Side-chain edits in a minibinder against a Panacea domain protein

The target is a bacterial antitoxin SocA-like Panacea domain-containing protein.

Target sequence: MYNPITIANYFIYKSIDEGMPITPMKVLKLVYIAHGWHLGLRKEPLLTEQTEAWKYGPVVESVYRAFKIFGKGDIDGLKFFSRSDKTEFDELLSNQDDKLFLDKIWDTYKPFSGTQLSNLTHMENTPWYITWHENGGSLMHGAIIPNNLIKIHYEEKAVKNNA

Starting binder sequence: DEESDEEELKKMFLAEAKENGVDTIQYAREKGDKKKLKKAKKALKKTEKKALKLMGSLLKEYGYIK

Predicted starting complex, target first:
Amino acid sequence: MYNPITIANYFIYKSIDEGMPITPMKVLKLVYIAHGWHLGLRKEPLLTEQTEAWKYGPVVESVYRAFKIFGKGDIDGLKFFSRSDKTEFDELLSNQDDKLFLDKIWDTYKPFSGTQLSNLTHMENTPWYITWHENGGSLMHGAIIPNNLIKIHYEEKAVKNNA
Amino acid sequence: DEESDEEELKKMFLAEAKENGVDTIQYAREKGDKKKLKKAKKALKKTEKKALKLMGSLLKEYGYIK
């Protein structure tokens, strides 16, 4: 498992390396989608933190807070808020299996805007929709999207494409 | 402050959607615009299909396709 900031920094690193600008909205959704596929395919959480259901989709609060300063603009650098953030990022760079997984997520989703990625999370069969619309998330702030619900959803996506 | 964060995120989301000409599922649902909602869902199915195709090598690695 990684701090969500570490995963965000990895996608920002890829965006800078490839010259493909990334916004706070896009990095926020990439972190969530990576966590979802990690749960579905690798059966374990990617993130050390919970995902919240906000009105306009799933949010990892720490990632939002870290990068919201860029607003609607492009993120131009990595963020390290503690010595452990830098150490964990370097550990990720040394873990070939985790890098290959995240690279595939990046390569798959990098052509889509943050809004297109958000739309993927808004469909009626999604963990966000169930949490927000069916389980009372719209009546509170920061309702937790359960990892088990995310795992089941991404497992189903993997199986359906096998058919 | 929490209310401010969600409102700021909404503004960023809607601004990006307008700039890219992307109809949003949640926004269309809120306005009760069934025609725009159907259009947005149709465009989404194309996006999801393309993404799942690109995931194929990873799905094969984990034993979900042959």
């Amino acid at each position: 498992m990684y701090n969500p900031i570490t995963i965000a920094n990895y996608f920002i690193y890829k965006s800078i390396d490839e010259g493909m600008p990334i916004t706070p909205m896009k990095v926020l959704k990439l972190v969530y989608i990576a966590h979802g596929w990690h749960l579905g395919l690798r059966k374990e959480p990617l993130l050390t933190e919970q995902t919240e259901a906000w009105k306009y989709g799933p949010v990892v609060e720490s990632v939002y807070r870290a990068f919201k300063i860029f607003g609607k603009g492009d993120i131009d650098g990595l963020k390290f808020f503690s010595r452990s953030d830098k150490t964990e990022f370097d550990e990720l760079l040394s873990n070939q299996d985790d890098k290959l997984f995240l690279d595939k997520i990046w390569d798959t989703y990098k052509p889509f805007s943050g809004t297109q990625l958000s739309n993927l999370t808004h469909m009626e069969n999604t963990p966000w929709y169930i949490t927000w619309h069916e389980n009372g998330g719209s009546l509170m702030h920061g309702a937790i999207i359960p990892n088990n619900l995310i795992k089941i959803h991404y497992e189903e996506k993997a199986v359906k494409n096998n058919a | 402050d929490e209310e401010s964060d969600e409102e700021e995120l909404k503004k960023m989301f809607l601004a990006e959607a307008k700039e890219n000409g992307v109809d949003t599922i949640q926004y269309a649902r809120e306005k009760g615009d069934k025609k725009k909602l159907k259009k947005a869902k149709k465009a989404l199915k194309k996006t999801e299909k393309k993404a799942l195709k690109l995931m194929g090598s990873l799905l094969k690695e984990y034993g979900y396709i042959k």

Every structure and every effect on binding described here is a computed prediction, and none has been measured.

1. With Glu8Asp, Arg29Val, Glu30Asp and Tyr64Phe in place, the binder is predicted to underperform the starting design, which remains the reference (the best design so far). Val29 gives up the arginine's salt bridge to target Glu124, hydrogen bond to the target His122 backbone and contact with target Tyr129. Binder Phe64 keeps its nonpolar contacts but, lacking a hydroxyl, loses the hydrogen bond to target Lys43. The shortened acids alter less. Lost polar bonds are a plausible cause, though no edit is isolated.

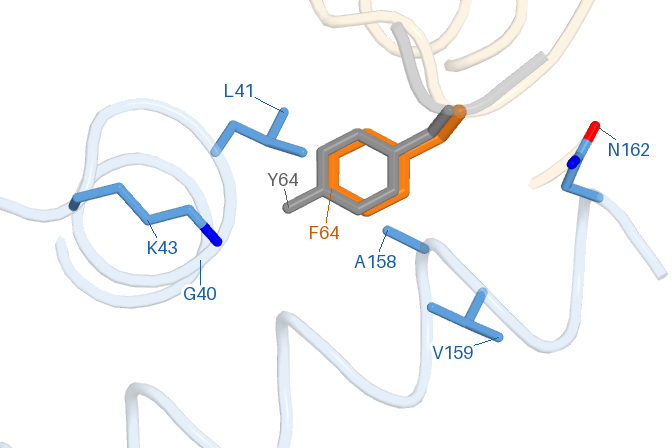
Binder Tyr64Phe near target Leu41, Lys43, Ala158 and Val159, with the old side chain gray, the new one orange and target residues blue. Here and below, any dashes link polar atoms that lie close in one sampled model; a bond that most other predictions lack is treated as absent in the text.

2. With Leu9Phe, Glu16Ser, Glu48Asp and Ser57Asp, the modelled association with the target seems to hold. Phe9 reaches target Leu28, Tyr56 and Val59 in addition to the leucine's partners, whereas Ser16 loses hydrogen bonds to target Thr23 and the backbone of target Gly114 and Thr115. Asp48 keeps the salt bridge to target Lys157, and Asp57 forms one with target Lys104. Gains and losses may cancel, and the reference is unchanged.

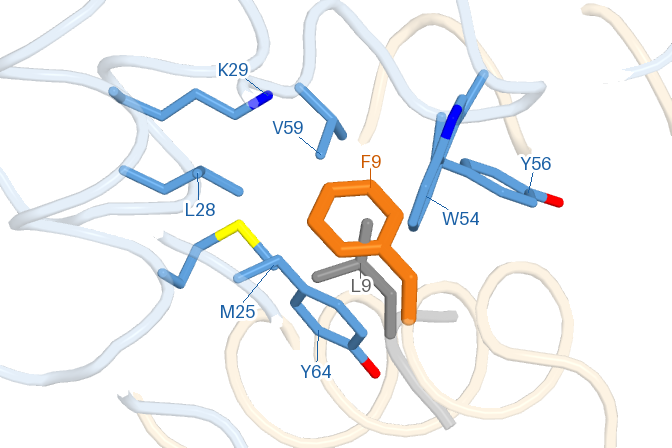
Binder Leu9Phe among target Met25, Leu28, Trp54, Tyr56, Val59 and Tyr64.

3. The mutant carrying Leu9Phe and Met12Ile is classified as affinity-enhancing in the prediction. In the binder's first helix, Leu9 lies against target Met25, Trp54 and Tyr64; the phenyl ring keeps these and adds Leu28, Tyr56 and Val59. Ile12 stays beside target Gly71 and trades target Pro24 for Tyr64. Fuller occupation of an aromatic, hydrophobic pocket is the likely explanation, although the edits are not separated. Both pass into the new reference.

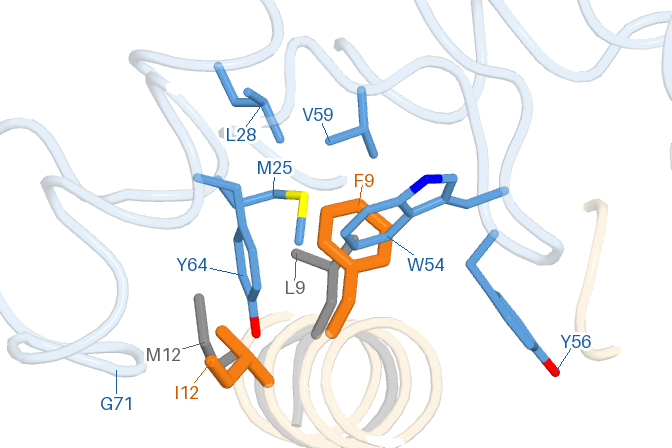
Binder Leu9Phe and Met12Ile with target Leu28, Trp54, Tyr56, Val59, Tyr64 and Gly71.

4. With Asp5Pro and Ile12His in place, the binder is expected to bind more weakly than the reference. Asp5 forms salt bridges with target Arg65 and Lys68, while Pro5 retains only the contact with target Trp54 and may distort the first helix. His12 merely grazes target Tyr64 and Gly71, against which the isoleucine rests. Either edit could be responsible, and neither is kept.

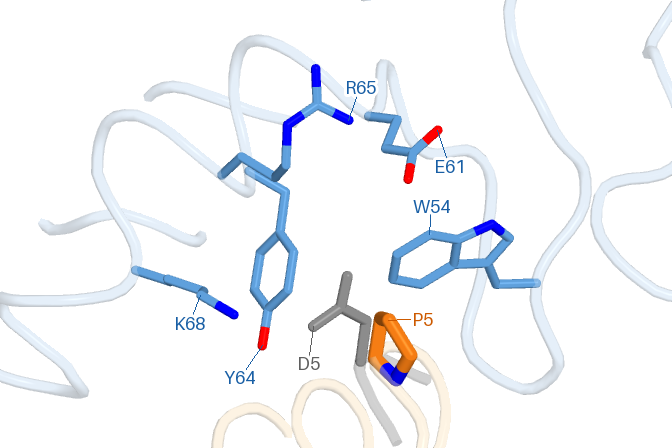
Binder Asp5Pro near target Trp54, Glu61, Tyr64, Arg65 and Lys68.

5. With Glu6Gln, the computed association seems unchanged. Acid and amide both lie against target Trp54, which suggests that the charge at this first-helix position matters little. The reference keeps Glu6.

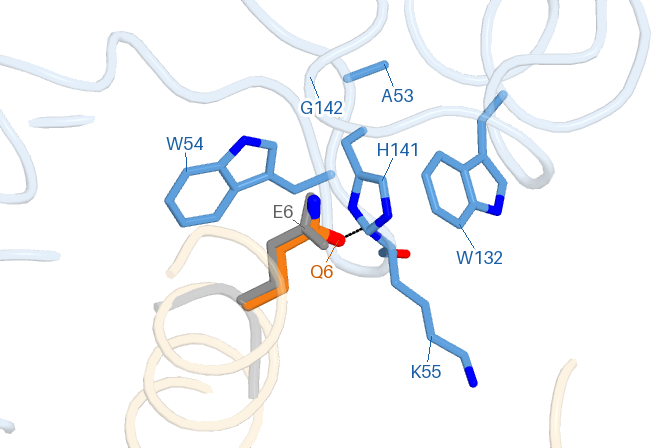
Binder Glu6Gln near target Trp54, Lys55 and His141.

6. The Leu44Glu mutant is predicted to be affinity-enhancing. This third-helix position touches target Asn119, Leu120 and Met123 both before and after the edit. Nearby, binder Thr47 gains a contact with target Leu120 as binder Glu48 loses one. The site may prefer a polar residue, but the contacts do not explain the gain. Glu44 joins the reference.

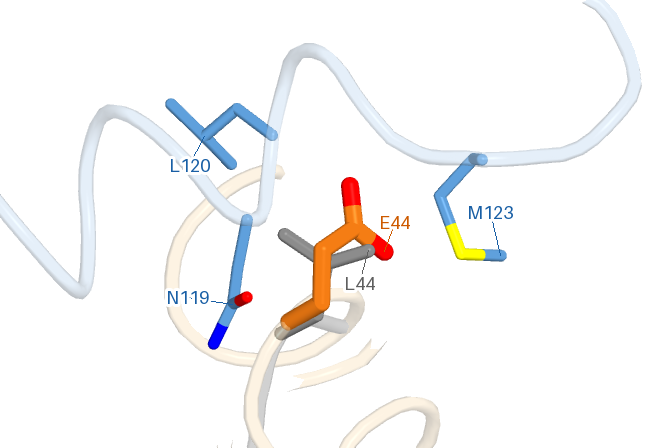
Binder Leu44Glu beside target Asn119, Leu120 and Met123.

7. With Glu30Asp in place, the modelled binder appears to underperform the reference. In the second helix, either acid forms a salt bridge with target Lys55 and a hydrogen bond with target Tyr56. The losses fall elsewhere: binder Gln26 releases the target Lys55 backbone, binder Tyr27 leaves target Tyr56, and binder Ala17 loses its bond to target Thr115. Perhaps the shorter side chain reaches its partners only by shifting its neighbors. Glu30 stays.

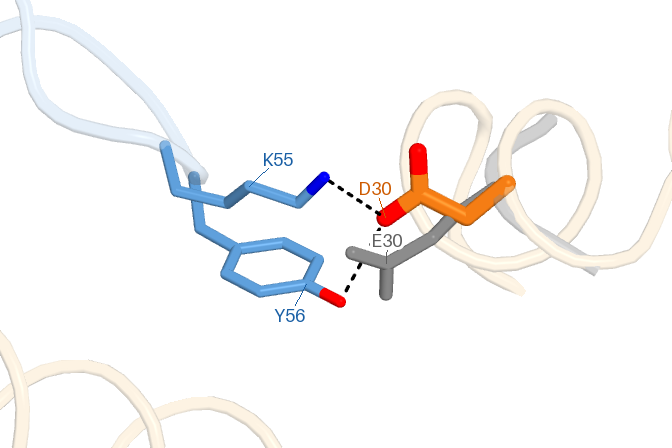
Binder Glu30Asp beside target Lys55 and Tyr56.

8. With Ile12Met, Phe13Tyr, Ile25Val and Glu44Thr, the predicted association improves. Tyr13 leaves target Met25 but stays against target Tyr56, Thr115, Ser118 and His122, adding a hydrogen bond to target Asn119 and another from its backbone to Thr115. Met12 regains target Pro24, the smaller Val25 loses target Met123, and Thr44 keeps the glutamate's partners. A ring bearing a hydroxyl plausibly suits the partly polar surface around position 13, but the credit belongs to the set. All four edits enter the reference.

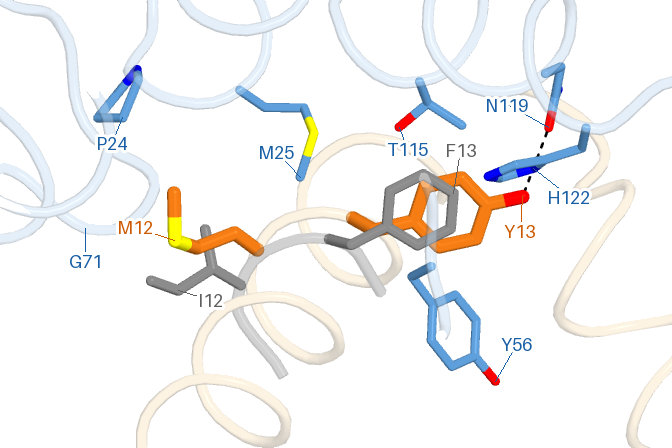
Binder Phe13Tyr and Ile12Met with target Pro24, Tyr56, Gly71, Thr115, Asn119 and His122.

9. The Gln26Tyr mutant is computed to be affinity-reducing. From the second helix, Gln26 fits against target Tyr56, His122 and Trp128 and hydrogen-bonds to the target Lys55 backbone. Tyrosine keeps those neighbors without that bond, and binder Glu6 also loses its hold on target Trp54 and Lys55. The bulky ring probably cannot stand in for the amide here, and it is not adopted.

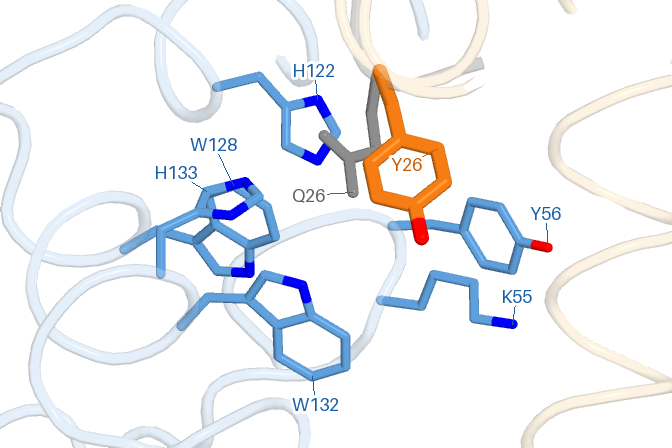
Binder Gln26Tyr among target Lys55, Tyr56, His122 and Trp128.

10. With Ser57Phe and Leu58Ile in place, the binder is predicted to match the reference. Late in the third helix, Phe57 loses the serine's hydrogen bond to target Lys104 and only brushes that residue, while Ile58 meets target Leu41, Phe101 and Lys104 as leucine does. The hydrogen bond therefore looks dispensable. Neither edit is carried forward.

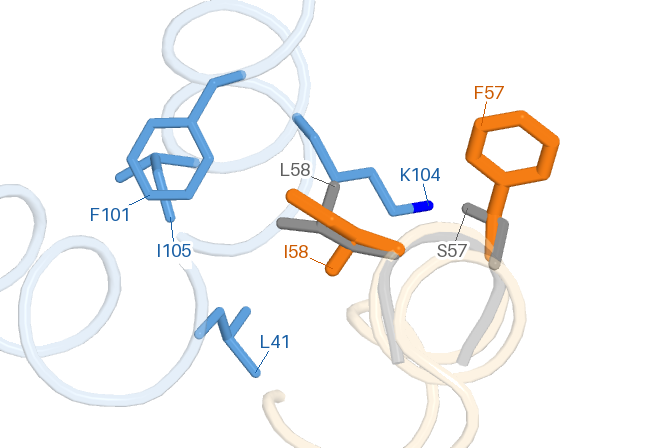
Binder Ser57Phe and Leu58Ile near target Leu41, Phe101, Lys104 and Ile105.

11. With Lys10Arg, the modelled association seems to hold. Either long, positively charged side chain extends from the first helix to target Tyr56, and the guanidinium group finds no additional partner. Lys10 remains in the reference.

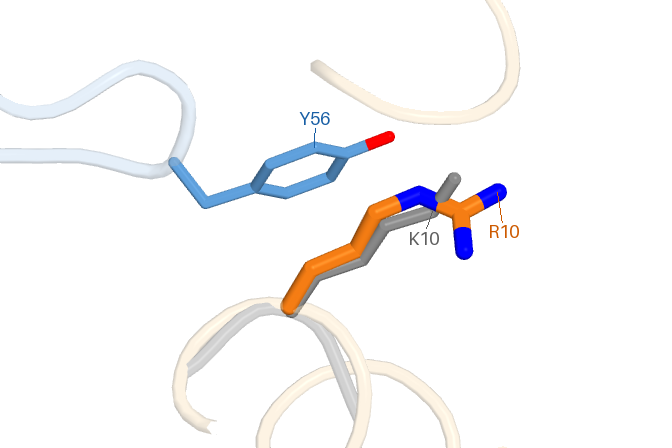
Binder Lys10Arg beside target Tyr56.

12. The mutant carrying Gln26His and Ala51His is predicted to be strongly affinity-reducing. His26 preserves the glutamine's contacts. In the third helix, Ala51 touches only target Tyr109, whereas His51 hydrogen-bonds to target Tyr109 and Lys157 and also meets Phe112 and Leu120. However, the backbones of binder Tyr13 and Leu54 lose their bonds to target Thr115 and Lys104, respectively. A ring replacing a methyl group may crowd the interface, but the contacts do not readily explain so large a decline or assign it to either edit. Both are set aside.

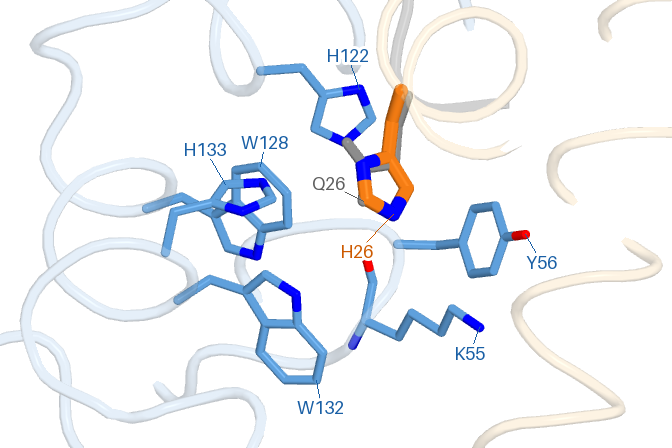
Binder Gln26His among target Lys55, Tyr56, His122 and Trp128.

13. With Leu58Ile alone in place, the binder is expected to bind about as well as the reference. Contacts with target Leu41, Phe101 and Lys104 persist, as in mutant 10, so this largely nonpolar patch seems to accept either branching pattern. Leu58 is retained.

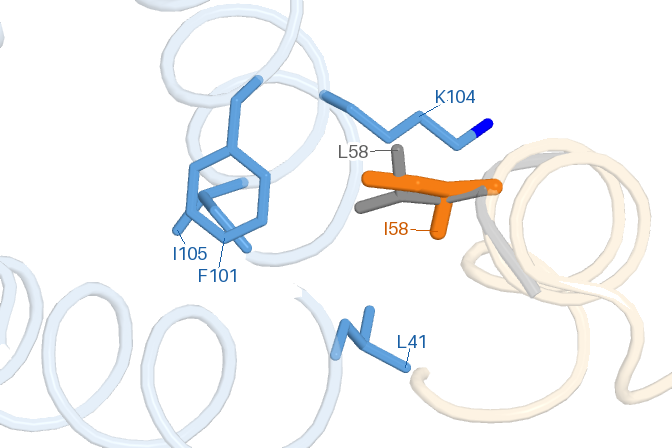
Binder Leu58Ile near target Leu41, Phe101, Lys104 and Ile105.

14. With Glu16Pro, the computed association deteriorates. Glu16 hydrogen-bonds to target Thr23 and the target Gly114 backbone; proline does neither, and adjacent binder Ala17 loses its backbone bond to target Thr115. Serine also gives up the glutamate's bonds in mutant 2 with no net decline, so either its companion edits compensate or proline adds a cost by disturbing the first helix. The reference keeps Glu16.

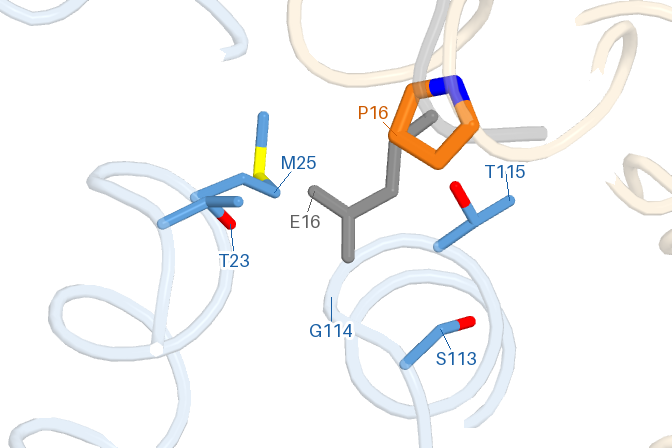
Binder Glu16Pro near target Thr23, Gly114 and Thr115.

15. The mutant carrying Tyr13Met and Ala17Tyr is classified as strongly affinity-reducing in the prediction. Met13 touches target Met25 and Tyr56 but abandons target Thr115, Ser118, Asn119 and His122. Ala17 sits close against target Thr115 and bonds to it through its backbone, whereas Tyr17 makes only glancing contact. Removing one ring and placing another where there seems little room probably unseats this end of the first helix. The share of each edit is unknown, and neither is kept.

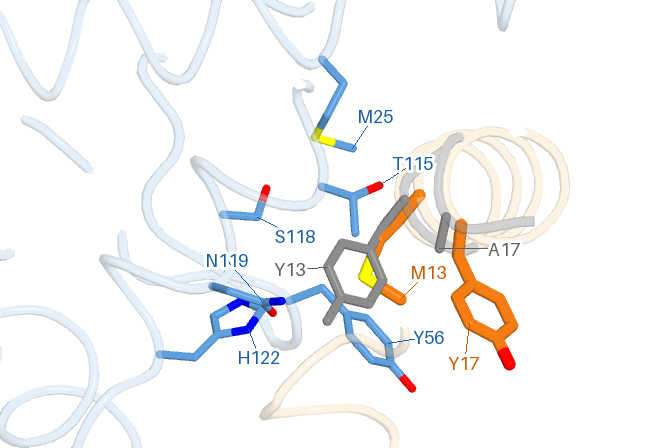
Binder Tyr13Met and Ala17Tyr with target Met25, Tyr56, Thr115, Ser118, Asn119 and His122.

16. With Thr47Ile in place, the modelled binder appears to match the reference. Isoleucine keeps the third helix in contact with target Phe112 and Leu120 and also reaches Gln116, but the added surface brings no evident benefit. Thr47 stays.

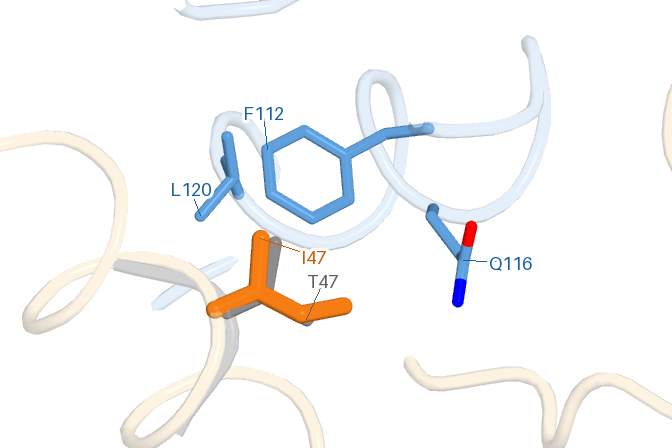
Binder Thr47Ile beside target Phe112, Gln116 and Leu120.

17. With Gln26Glu and Arg29Lys, the association is predicted to weaken. Glu26 exchanges the bond to the target Lys55 backbone for a salt bridge with that residue and hydrogen bonds to target His122 and His133. Lys29 bonds to target Tyr129 but loses the arginine's links to target Glu124 and the His122 backbone. The same links vanish in mutant 1, which hints that arginine matters, although neither mutant isolates it. The reference is unchanged.

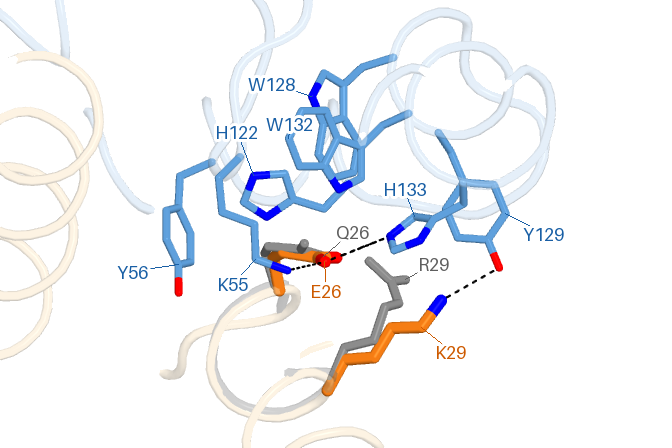
Binder Gln26Glu and Arg29Lys with target Lys55, His122, Tyr129 and His133.

18. The mutant carrying Glu2Asn and Lys45Leu is computed to be affinity-neutral. Near the binder's amino terminus, Asn2 adds a hydrogen bond to the existing contact with target His141. In the third helix, Leu45 rests on target Met123 as the lysine does. Both positions seem tolerant, and neither edit is adopted.

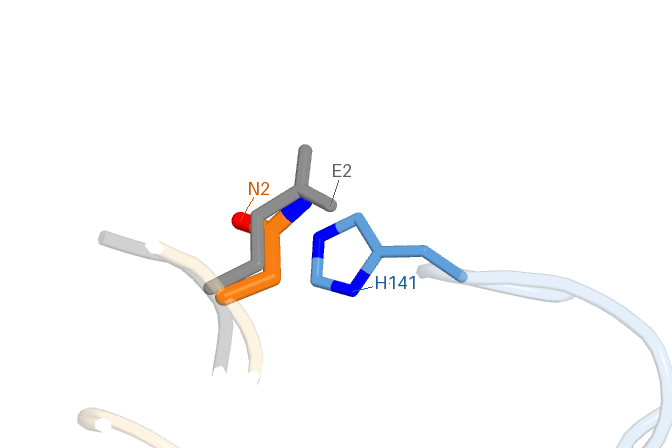
Binder Glu2Asn beside target His141.

The best design overall is mutant 8, which is predicted to bind far better than the start and has a confidently modelled interface. It differs from the start by Leu9Phe, Phe13Tyr, Ile25Val and Leu44Thr, with position 12 back at methionine.

Final binder sequence: DEESDEEEFKKMYLAEAKENGVDTVQYAREKGDKKKLKKAKKATKKTEKKALKLMGSLLKEYGYIK

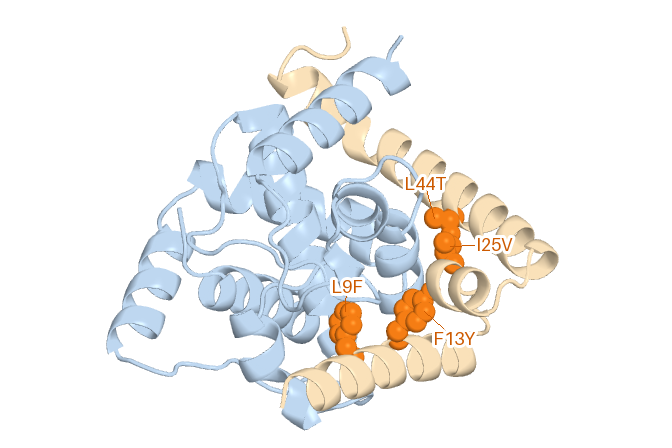
The whole final complex, with the target pale blue, the binder pale orange and side chains that differ from the start as orange spheres.

Against this target, the predictions favor aromatic side chains on the binder's first helix: phenylalanine at 9 for the pocket around target Trp54, Tyr56 and Val59, and tyrosine at 13 within hydrogen-bonding reach of target Asn119. Both preferences are inferred from combined edits. Around them, the favored binder has Asp5 facing target Arg65 and Lys68, methionine or isoleucine at 12, Glu16 bonding to target Thr23, and a small Ala17 against target Thr115.

On the second helix, the predictions favor polar side chains of particular length and shape: Gln26 for the target Lys55 backbone, Arg29 for target His122 and Glu124, and Glu30 for the charge of target Lys55. On the third, glutamate is preferred to leucine at 44, and threonine serves there in the best design. Binder Leu52, Met55, Leu58 and Leu59 cover the hydrophobic surface around target Trp37 and Leu41, though of these only position 58 is varied. Binder positions 2, 6, 10, 45, 47, 57 and 58 tolerate the replacements tried.

The predictions disfavor proline in the first helix, tyrosine at 26 and a shortened acid at 30. On the less direct evidence of combined edits, they also favor keeping the ring at 13 and the arginine at 29, and avoiding bulky residues in place of the alanines at 17 and 51.